How can an antibody cover a patch of exposed leucines and valines while also satisfying the charged side chains beside them? That is the problem posed by this largely helical site on a DUF433 domain-containing protein from a Hyphomicrobiales bacterium. All structures and binding changes described here are computed predictions, not experimental observations.

Target sequence: MRLKKPGRPAALPQIVSNPGVMGGMWVLQGTRVPADTVLAEVQAGTSEAEIHRSYPSLPPRSVEACLLWESLGRP

Starting antibody Fv: VH: EVQLVESGGGLIQPGGSLRLSCAASGLSSDYYMDSWVRQAPGKGLEWVSVLTQFGSINYAGSVKGRFTISRDNSKNTLYLQMNSLRAEDTAVYYCARLDLRDYGYVWGQGTTVTVSS VL: DIQMTQSPSSLSASVGDRVTITCRASQSTRSGLNWYQQKPGKAPKLLIYATSKLQSGVPSRFSGSGSGTDFTLTISSLQPEDFATYYCQQLDSDLTITFGPGTKVDIK

A model of the two together, with the target as the first chain:
């Protein structure tokens, strides 16, 4: 559920792997967008706003989730 | 390369307040998180607080409720508002920026806070 | 919170010696572990990030390894400028940052 008030963050999305989704690749839950795809955009210097425009299925805070997932050591 | 400069330290009595500033300059990625870390005389490093570029905040238990981290993006400046200061808050306070793209840290040179009667 | 220990707490070594410093976390962590060097009166300097990656400008005699709860910083041939205190550091998923207590290295 998207919060409408400024300053109230949505829940941090989960990054999951299911065999029936992208061959078991790690994706943002509820999407077919791999975490690695988002991280590649970050490495290329793409802004968070443009990432969400390019991958509109991404829930809010997906870039933050991917960066934390990467920094905390991939499962 | 980003550079960080702390200011606002000084001598204060117990129960007093200070606001520390950390001015950032130079080139930095848009993906970072900023932290305050302190070091009491002769002691090791102790994390105090963190503020991410996404707005997430956390505090060490020893300062929660007394310290508030914030950032003014128009000035590229991180703040630490310290209230109800205690003798054990005496330390050199560093700000540090973690680049979330390459995980490199940049540190300021520190500002000294002394809490004494 | 993750608690971290370092071993040894201090050591003395000669120029040219191989020095090994160990860091142990109280919980398994999936994040990379950083190593810092701090000289008296100076801010900490990042040496190793993501467990084993060498920061730009840091001499190749420094290396890091480890996984899970156990991590090692190695100085392959100690130099006089390596007199310092060394700290390990981790980032937790709740954005808590934890430092080890430090290892002081004295040069004989």

Numbering runs sequentially along each chain. At the start, heavy-chain Tyr31 and Phe54 cover target Val63 and Leu67, while heavy-chain Ser56 hydrogen-bonds to target Arg61 and Glu64. The light chain meets the target around Leu68, Leu72 and Pro75. Each round edits the parent, meaning the best design so far, and is judged against it.

What happens when heavy-chain L98F is paired with light-chain S93M? Predicted affinity rises sharply, and both edits enter the parent. In CDR-H3, Phe98 reaches target Ser71, where leucine had no lasting contact. In CDR-L3, serine met only target Leu72, whereas the long, flexible methionine also lies against Leu12, Ala65, Leu68, Trp69 and Pro75. The antibody shifts, and heavy-chain Tyr31 loses its hydrogen bonds to the target backbone. Added nonpolar burial probably outweighs that loss, though neither edit can be credited separately.

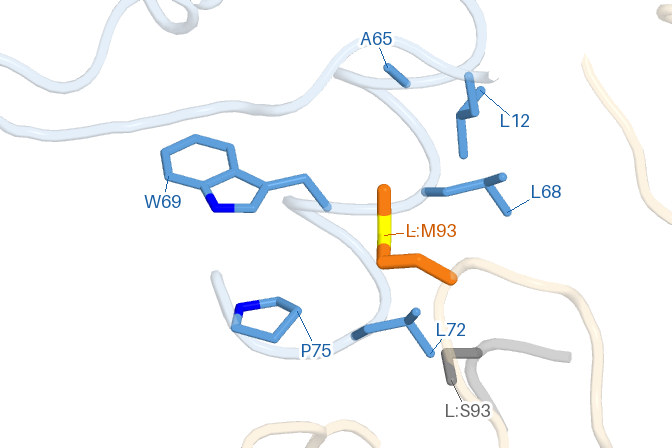
Light-chain S93M among target Leu12, Ala65, Leu68, Trp69, Leu72 and Pro75, with the old side chain gray, the new one orange and target residues blue. Here and below, any dashes link polar atoms that lie close in one sampled model; the text goes by what most predictions agree on, which may be fewer bonds.

How does light-chain R30N fare? It is superior by the score and is carried forward. Either side chain at this CDR-L1 position rests against target Pro75. Light-chain Ala50 gains contact with target Leu72, but some polar links disappear, including the salt bridge from light-chain Lys53 to target Glu70. These contacts do not clearly explain the gain.

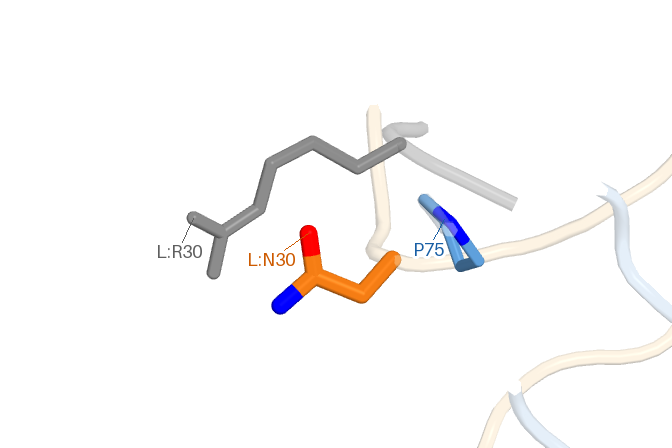
Light-chain R30N beside target Pro75, with the old binder overlaid on the new pose.

What do light-chain G32P and L33V do together? Predicted affinity falls steeply, so the parent stands. In CDR-L1, Pro32 presses against target Leu72, which glycine only grazed, and light-chain Ala50 loses its contact with that leucine. Position 33 stays off the target. Proline may distort the loop, but this round cannot separate the edits.

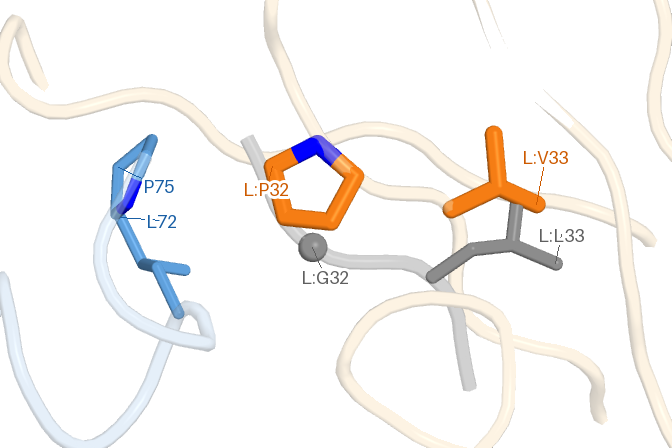
Light-chain G32P and L33V, shown with target Leu72 and Pro75.

What if light-chain G32P comes with heavy-chain D30K? The pair is far inferior by the score and is dropped. Heavy-chain position 30, in CDR-H1, engages the target with neither charge. Pro32 again meets target Leu72, and the antibody moves: heavy-chain Leu100 leaves target Leu67, and heavy-chain Arg101 loses its hydrogen bonds to the backbone of target Val42 and Gln43. The recurring proline is the likelier cause.

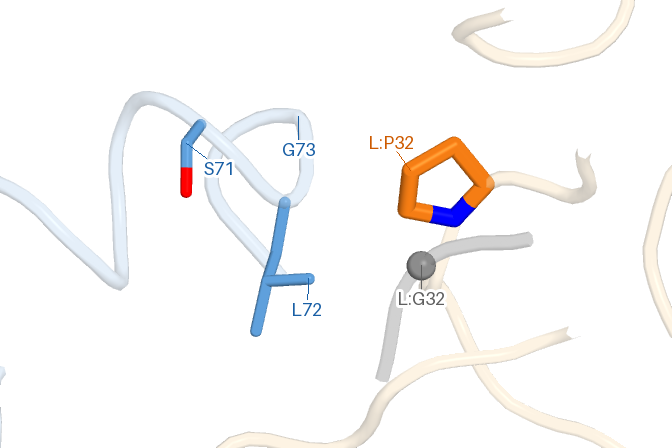
Light-chain G32P near target Ser71, Leu72 and Gly73.

What follows from heavy-chain T52N alone? Predicted affinity falls, and the parent keeps threonine. Both residues hydrogen-bond from CDR-H2 to target Glu64, one offering a hydroxyl and the other an amide, so the contacts leave the difference unexplained.

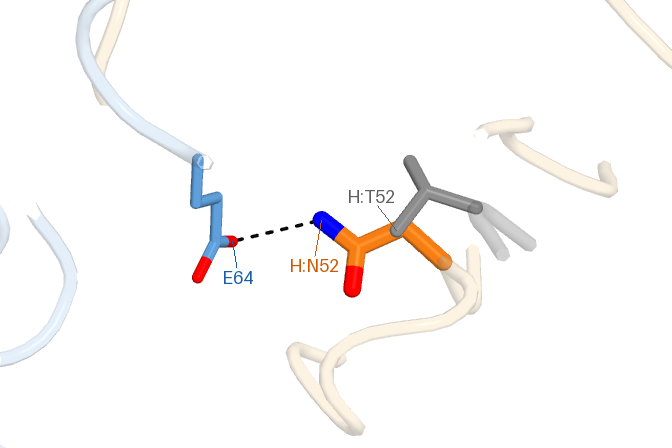
Heavy-chain T52N beside target Glu64.

How does CDR-L3 respond to light-chain L91V and L95I? The design is far inferior by the score, and both leucines stay. In the parent, Leu91 touches target Leu72 and Leu95 touches target Leu68. The edited antibody cannot be placed reliably, so its contacts are unknown. Valine and isoleucine branch close to the backbone, and one or both may fit this surface poorly.

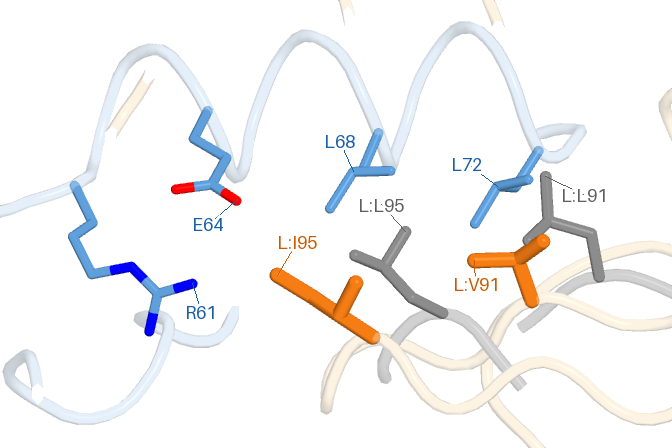
Light-chain L91V and L95I, shown with target Arg61, Glu64, Leu68 and Leu72.

What is the effect of light-chain M93L? Predicted affinity falls a long way, and methionine is retained. The parent's Met93 nestles among target Ala65, Leu68, Trp69 and Leu72, while the variant yields no trustworthy binding geometry. Leucine is also hydrophobic, which suggests that the reach and flexibility of an unbranched side chain matter here.

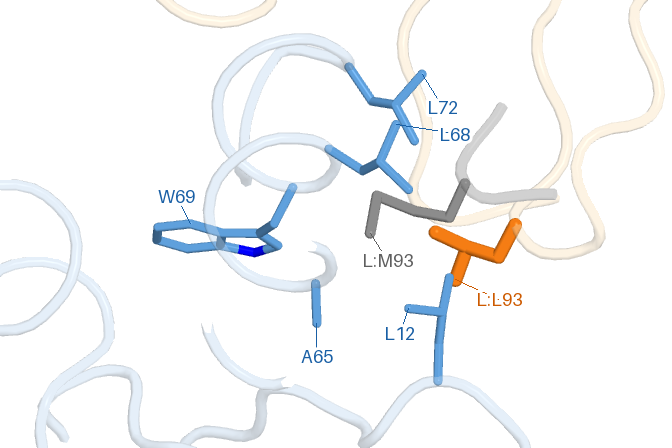
Light-chain M93L, shown with target Leu12, Ala65, Leu68, Trp69 and Leu72.

What does light-chain L33V do by itself? It is inferior by the score and is set aside. Neither residue holds a contact with the target. Backbone hydrogen bonds appear elsewhere, including one between light-chain Gly32 and target Leu72, so the interface offers no obvious reason. The smaller valine may support CDR-L1 less well from within.

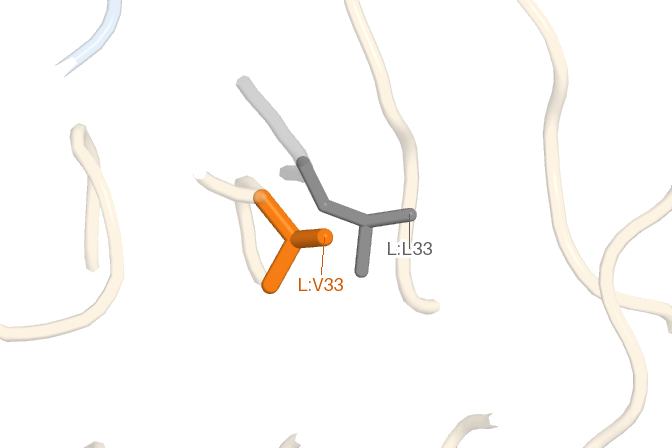
Light-chain L33V, with no target residue near enough to draw.

What comes of heavy-chain L100I with light-chain A50L? Predicted affinity falls, leaving the parent unchanged. Ile100 in CDR-H3 still meets target Leu67, and Leu50 in CDR-L2 still meets target Leu72. Hydrogen bonds form to the target backbone at Ser71 and Leu72, while those from heavy-chain Arg101 to target Val42 and Gln43 break. This mixed exchange singles out neither edit.

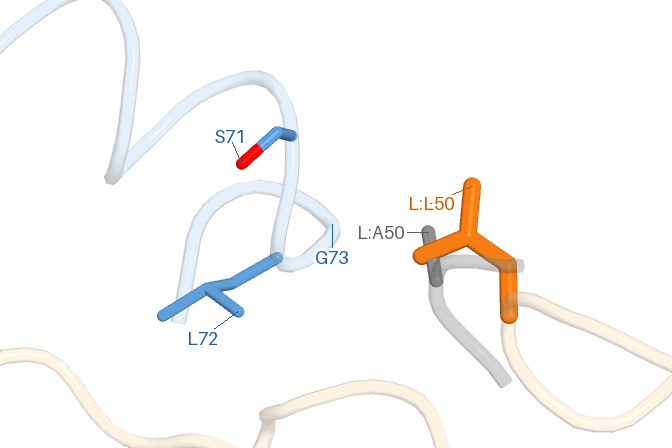
Light-chain A50L near target Ser71, Leu72 and Gly73.

How do light-chain N30V and K53N compare with the parent? They are far inferior by the score and are discarded. Val30 gives up the contact that asparagine made with target Pro75, although light-chain Ser31 picks it up. In CDR-L2, Asn53 loses lysine's faint touch on target Glu70. Removing a positive charge near that glutamate could contribute, as could a rearranged CDR-L1.

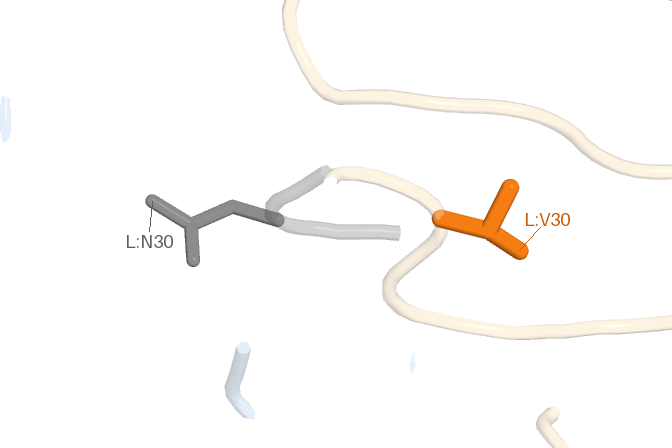
Light-chain N30V, with the old binder overlaid on the new pose and no target residue within drawing range.

What does heavy-chain R101I bring to CDR-H3? Predicted affinity rises, and isoleucine joins the parent. Arginine lay against target Val42 and Gln43 and hydrogen-bonded to their backbone; isoleucine only brushes them and Leu67. Light-chain Met93 regains target Leu12, while heavy-chain Thr52 loses its hydrogen bond to target Glu64. One possible reading is that arginine's bonds did not repay the cost of stripping water from its charge.

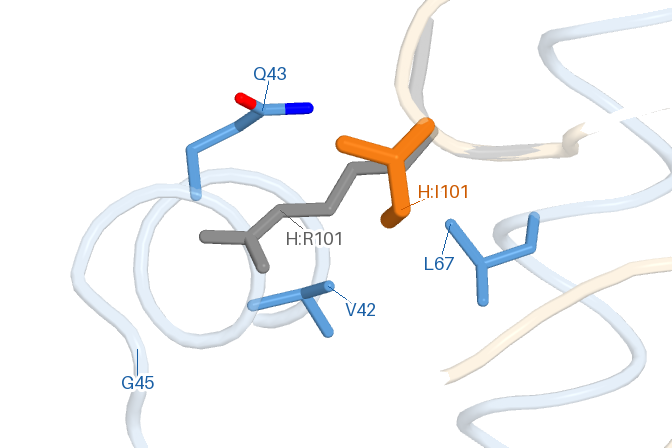
Heavy-chain R101I near target Val42, Gln43, Gly45 and Leu67.

How does this parent take heavy-chain T52N plus light-chain G32P? Predicted affinity falls heavily, and the pair is not kept. Asn52 hydrogen-bonds to target Glu64, which threonine now scarcely reaches, and Pro32 sits more fully against target Leu72 than glycine does. Both edits add contact, so contacts alone cannot account for the result.

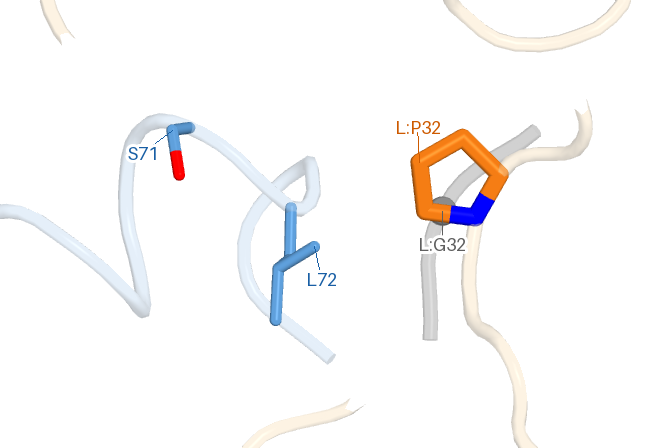
Light-chain G32P beside target Ser71 and Leu72.

And light-chain G32P on its own? It is far inferior by the score, so glycine remains. Proline again leans on target Leu72, and heavy-chain Thr52 recovers its hydrogen bond to target Glu64. This isolates proline as sufficient for a large loss. Its ring restricts the backbone and removes the amide hydrogen, so it probably disfavors a loop shape that glycine allows.

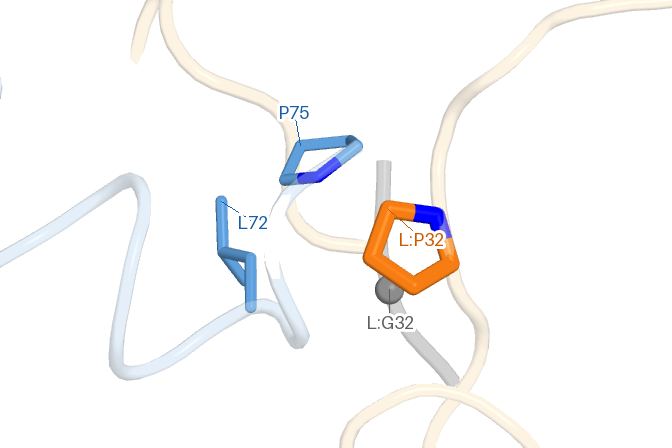
Light-chain G32P, shown with target Leu72 and Pro75.

What results from heavy-chain T52N and Q53S together? The design is superior by the score and becomes the parent. Asn52 turns a marginal touch on target Glu64 into a hydrogen bond, while its CDR-H2 neighbor at 53 has no stable target contact before or after. Since T52N alone lowered predicted affinity earlier, its value seems to depend on context. Ser53, the intervening heavy-chain R101I edit, or both could make the difference.

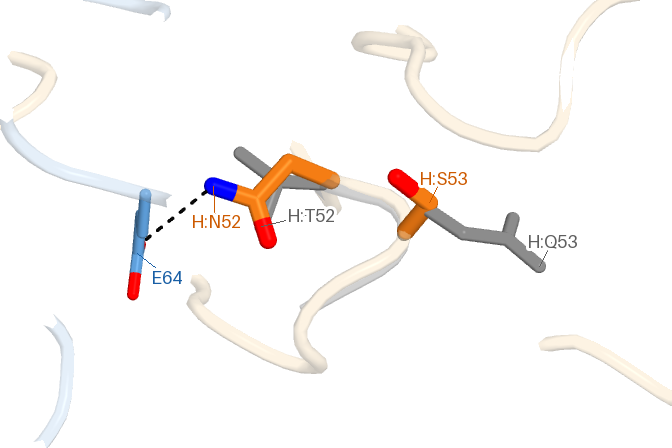
Heavy-chain T52N and Q53S near target Glu64.

Where does heavy-chain Y103M lead? Predicted affinity is essentially unchanged, and the parent keeps tyrosine. Both side chains lie against target Ser71 from CDR-H3, suggesting that this contact does not need an aromatic ring.

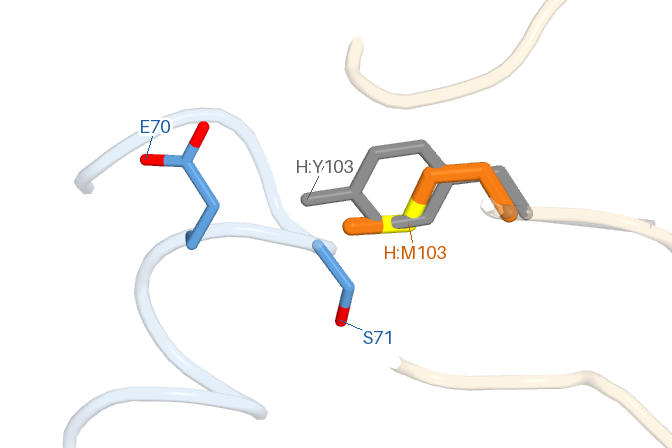
Heavy-chain Y103M beside target Glu70 and Ser71.

What about heavy-chain Y31N with light-chain L91T? Predicted affinity falls sharply, and neither edit is adopted. In CDR-H1, tyrosine spanned target Val42, Val63 and Leu67, but asparagine reaches only Leu67. Thr91 keeps its contact with target Leu72, yet the antibody shifts and light-chain Ala50 and Met93 lose theirs. Smaller, polar residues plausibly weaken the cover over both hydrophobic areas.

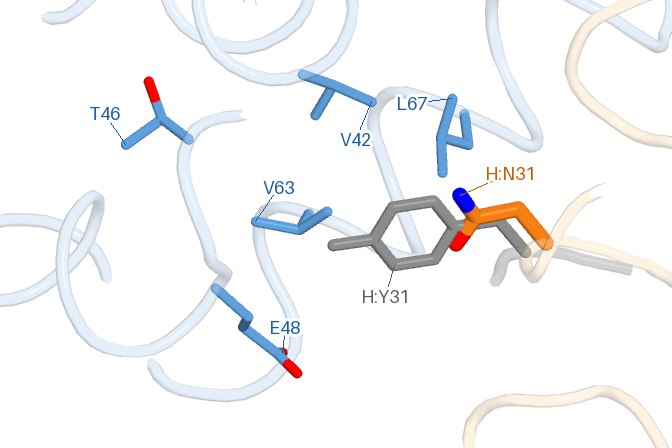
Heavy-chain Y31N, shown with target Val42, Thr46, Glu48, Val63 and Leu67.

How does heavy-chain Y31R perform? It is inferior by the score, and tyrosine stays. Despite its length, arginine keeps only target Leu67 and loses Val42 and Val63. Light-chain Leu91 gains contact with target Leu68, apparently too little to compensate. A broad ring seems to suit this nonpolar patch better than a charged chain.

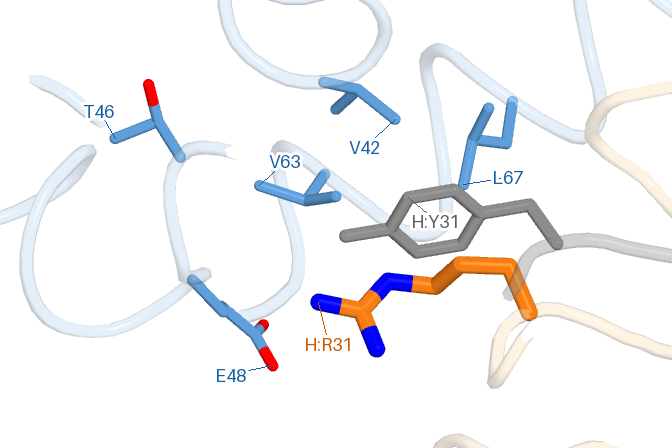
Heavy-chain Y31R, shown with target Val42, Thr46, Glu48, Val63 and Leu67.

The best design overall carries heavy-chain T52N, Q53S, L98F and R101I with light-chain R30N and S93M. Its predicted affinity is far above the starting antibody's, and its interface is modelled with confidence.

Final sequence: VH: EVQLVESGGGLIQPGGSLRLSCAASGLSSDYYMDSWVRQAPGKGLEWVSVLNSFGSINYAGSVKGRFTISRDNSKNTLYLQMNSLRAEDTAVYYCARFDLIDYGYVWGQGTTVTVSS VL: DIQMTQSPSSLSASVGDRVTITCRASQSTNSGLNWYQQKPGKAPKLLIYATSKLQSGVPSRFSGSGSGTDFTLTISSLQPEDFATYYCQQLDMDLTITFGPGTKVDIK

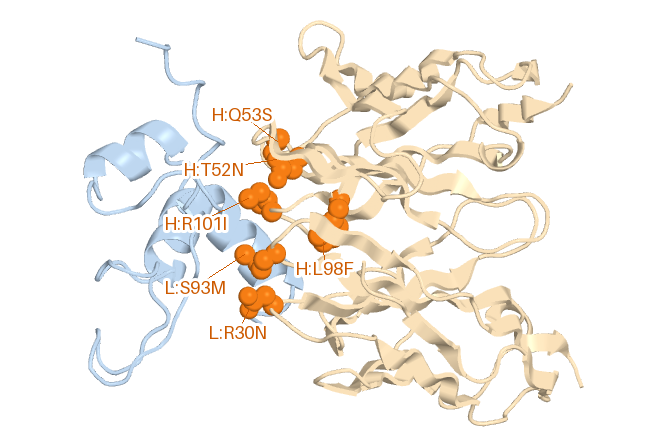
The whole final complex, with the target pale blue, the antibody pale orange and side chains that differ from the start as orange spheres.

The predictions favor a binder that covers the target's Leu67, Leu68 and Leu72 with well-fitted nonpolar side chains. On the light chain, that means an unbranched methionine at 93 reaching toward target Trp69, leucines at 91 and 95, and alanine at 50. On the heavy chain, aromatic Tyr31 and Phe54 cover target Val63 and Leu67, with Leu100 also on Leu67. Heavy-chain Phe98 and Tyr103 meet target Ser71, and methionine serves about equally at 103. At the polar edge, heavy-chain Asn52 and Ser56 supply hydrogen bonds to target Glu64, and Ser56 also to Arg61.

The predictions also prefer isoleucine to arginine at heavy-chain 101, and asparagine to arginine at light-chain 30. They argue against arginine at heavy-chain 31 and, on the light chain, against proline for Gly32, valine for Leu33 and leucine for Met93. At this site, they appear to reward side-chain shape and a suitable loop backbone more than simply adding contacts.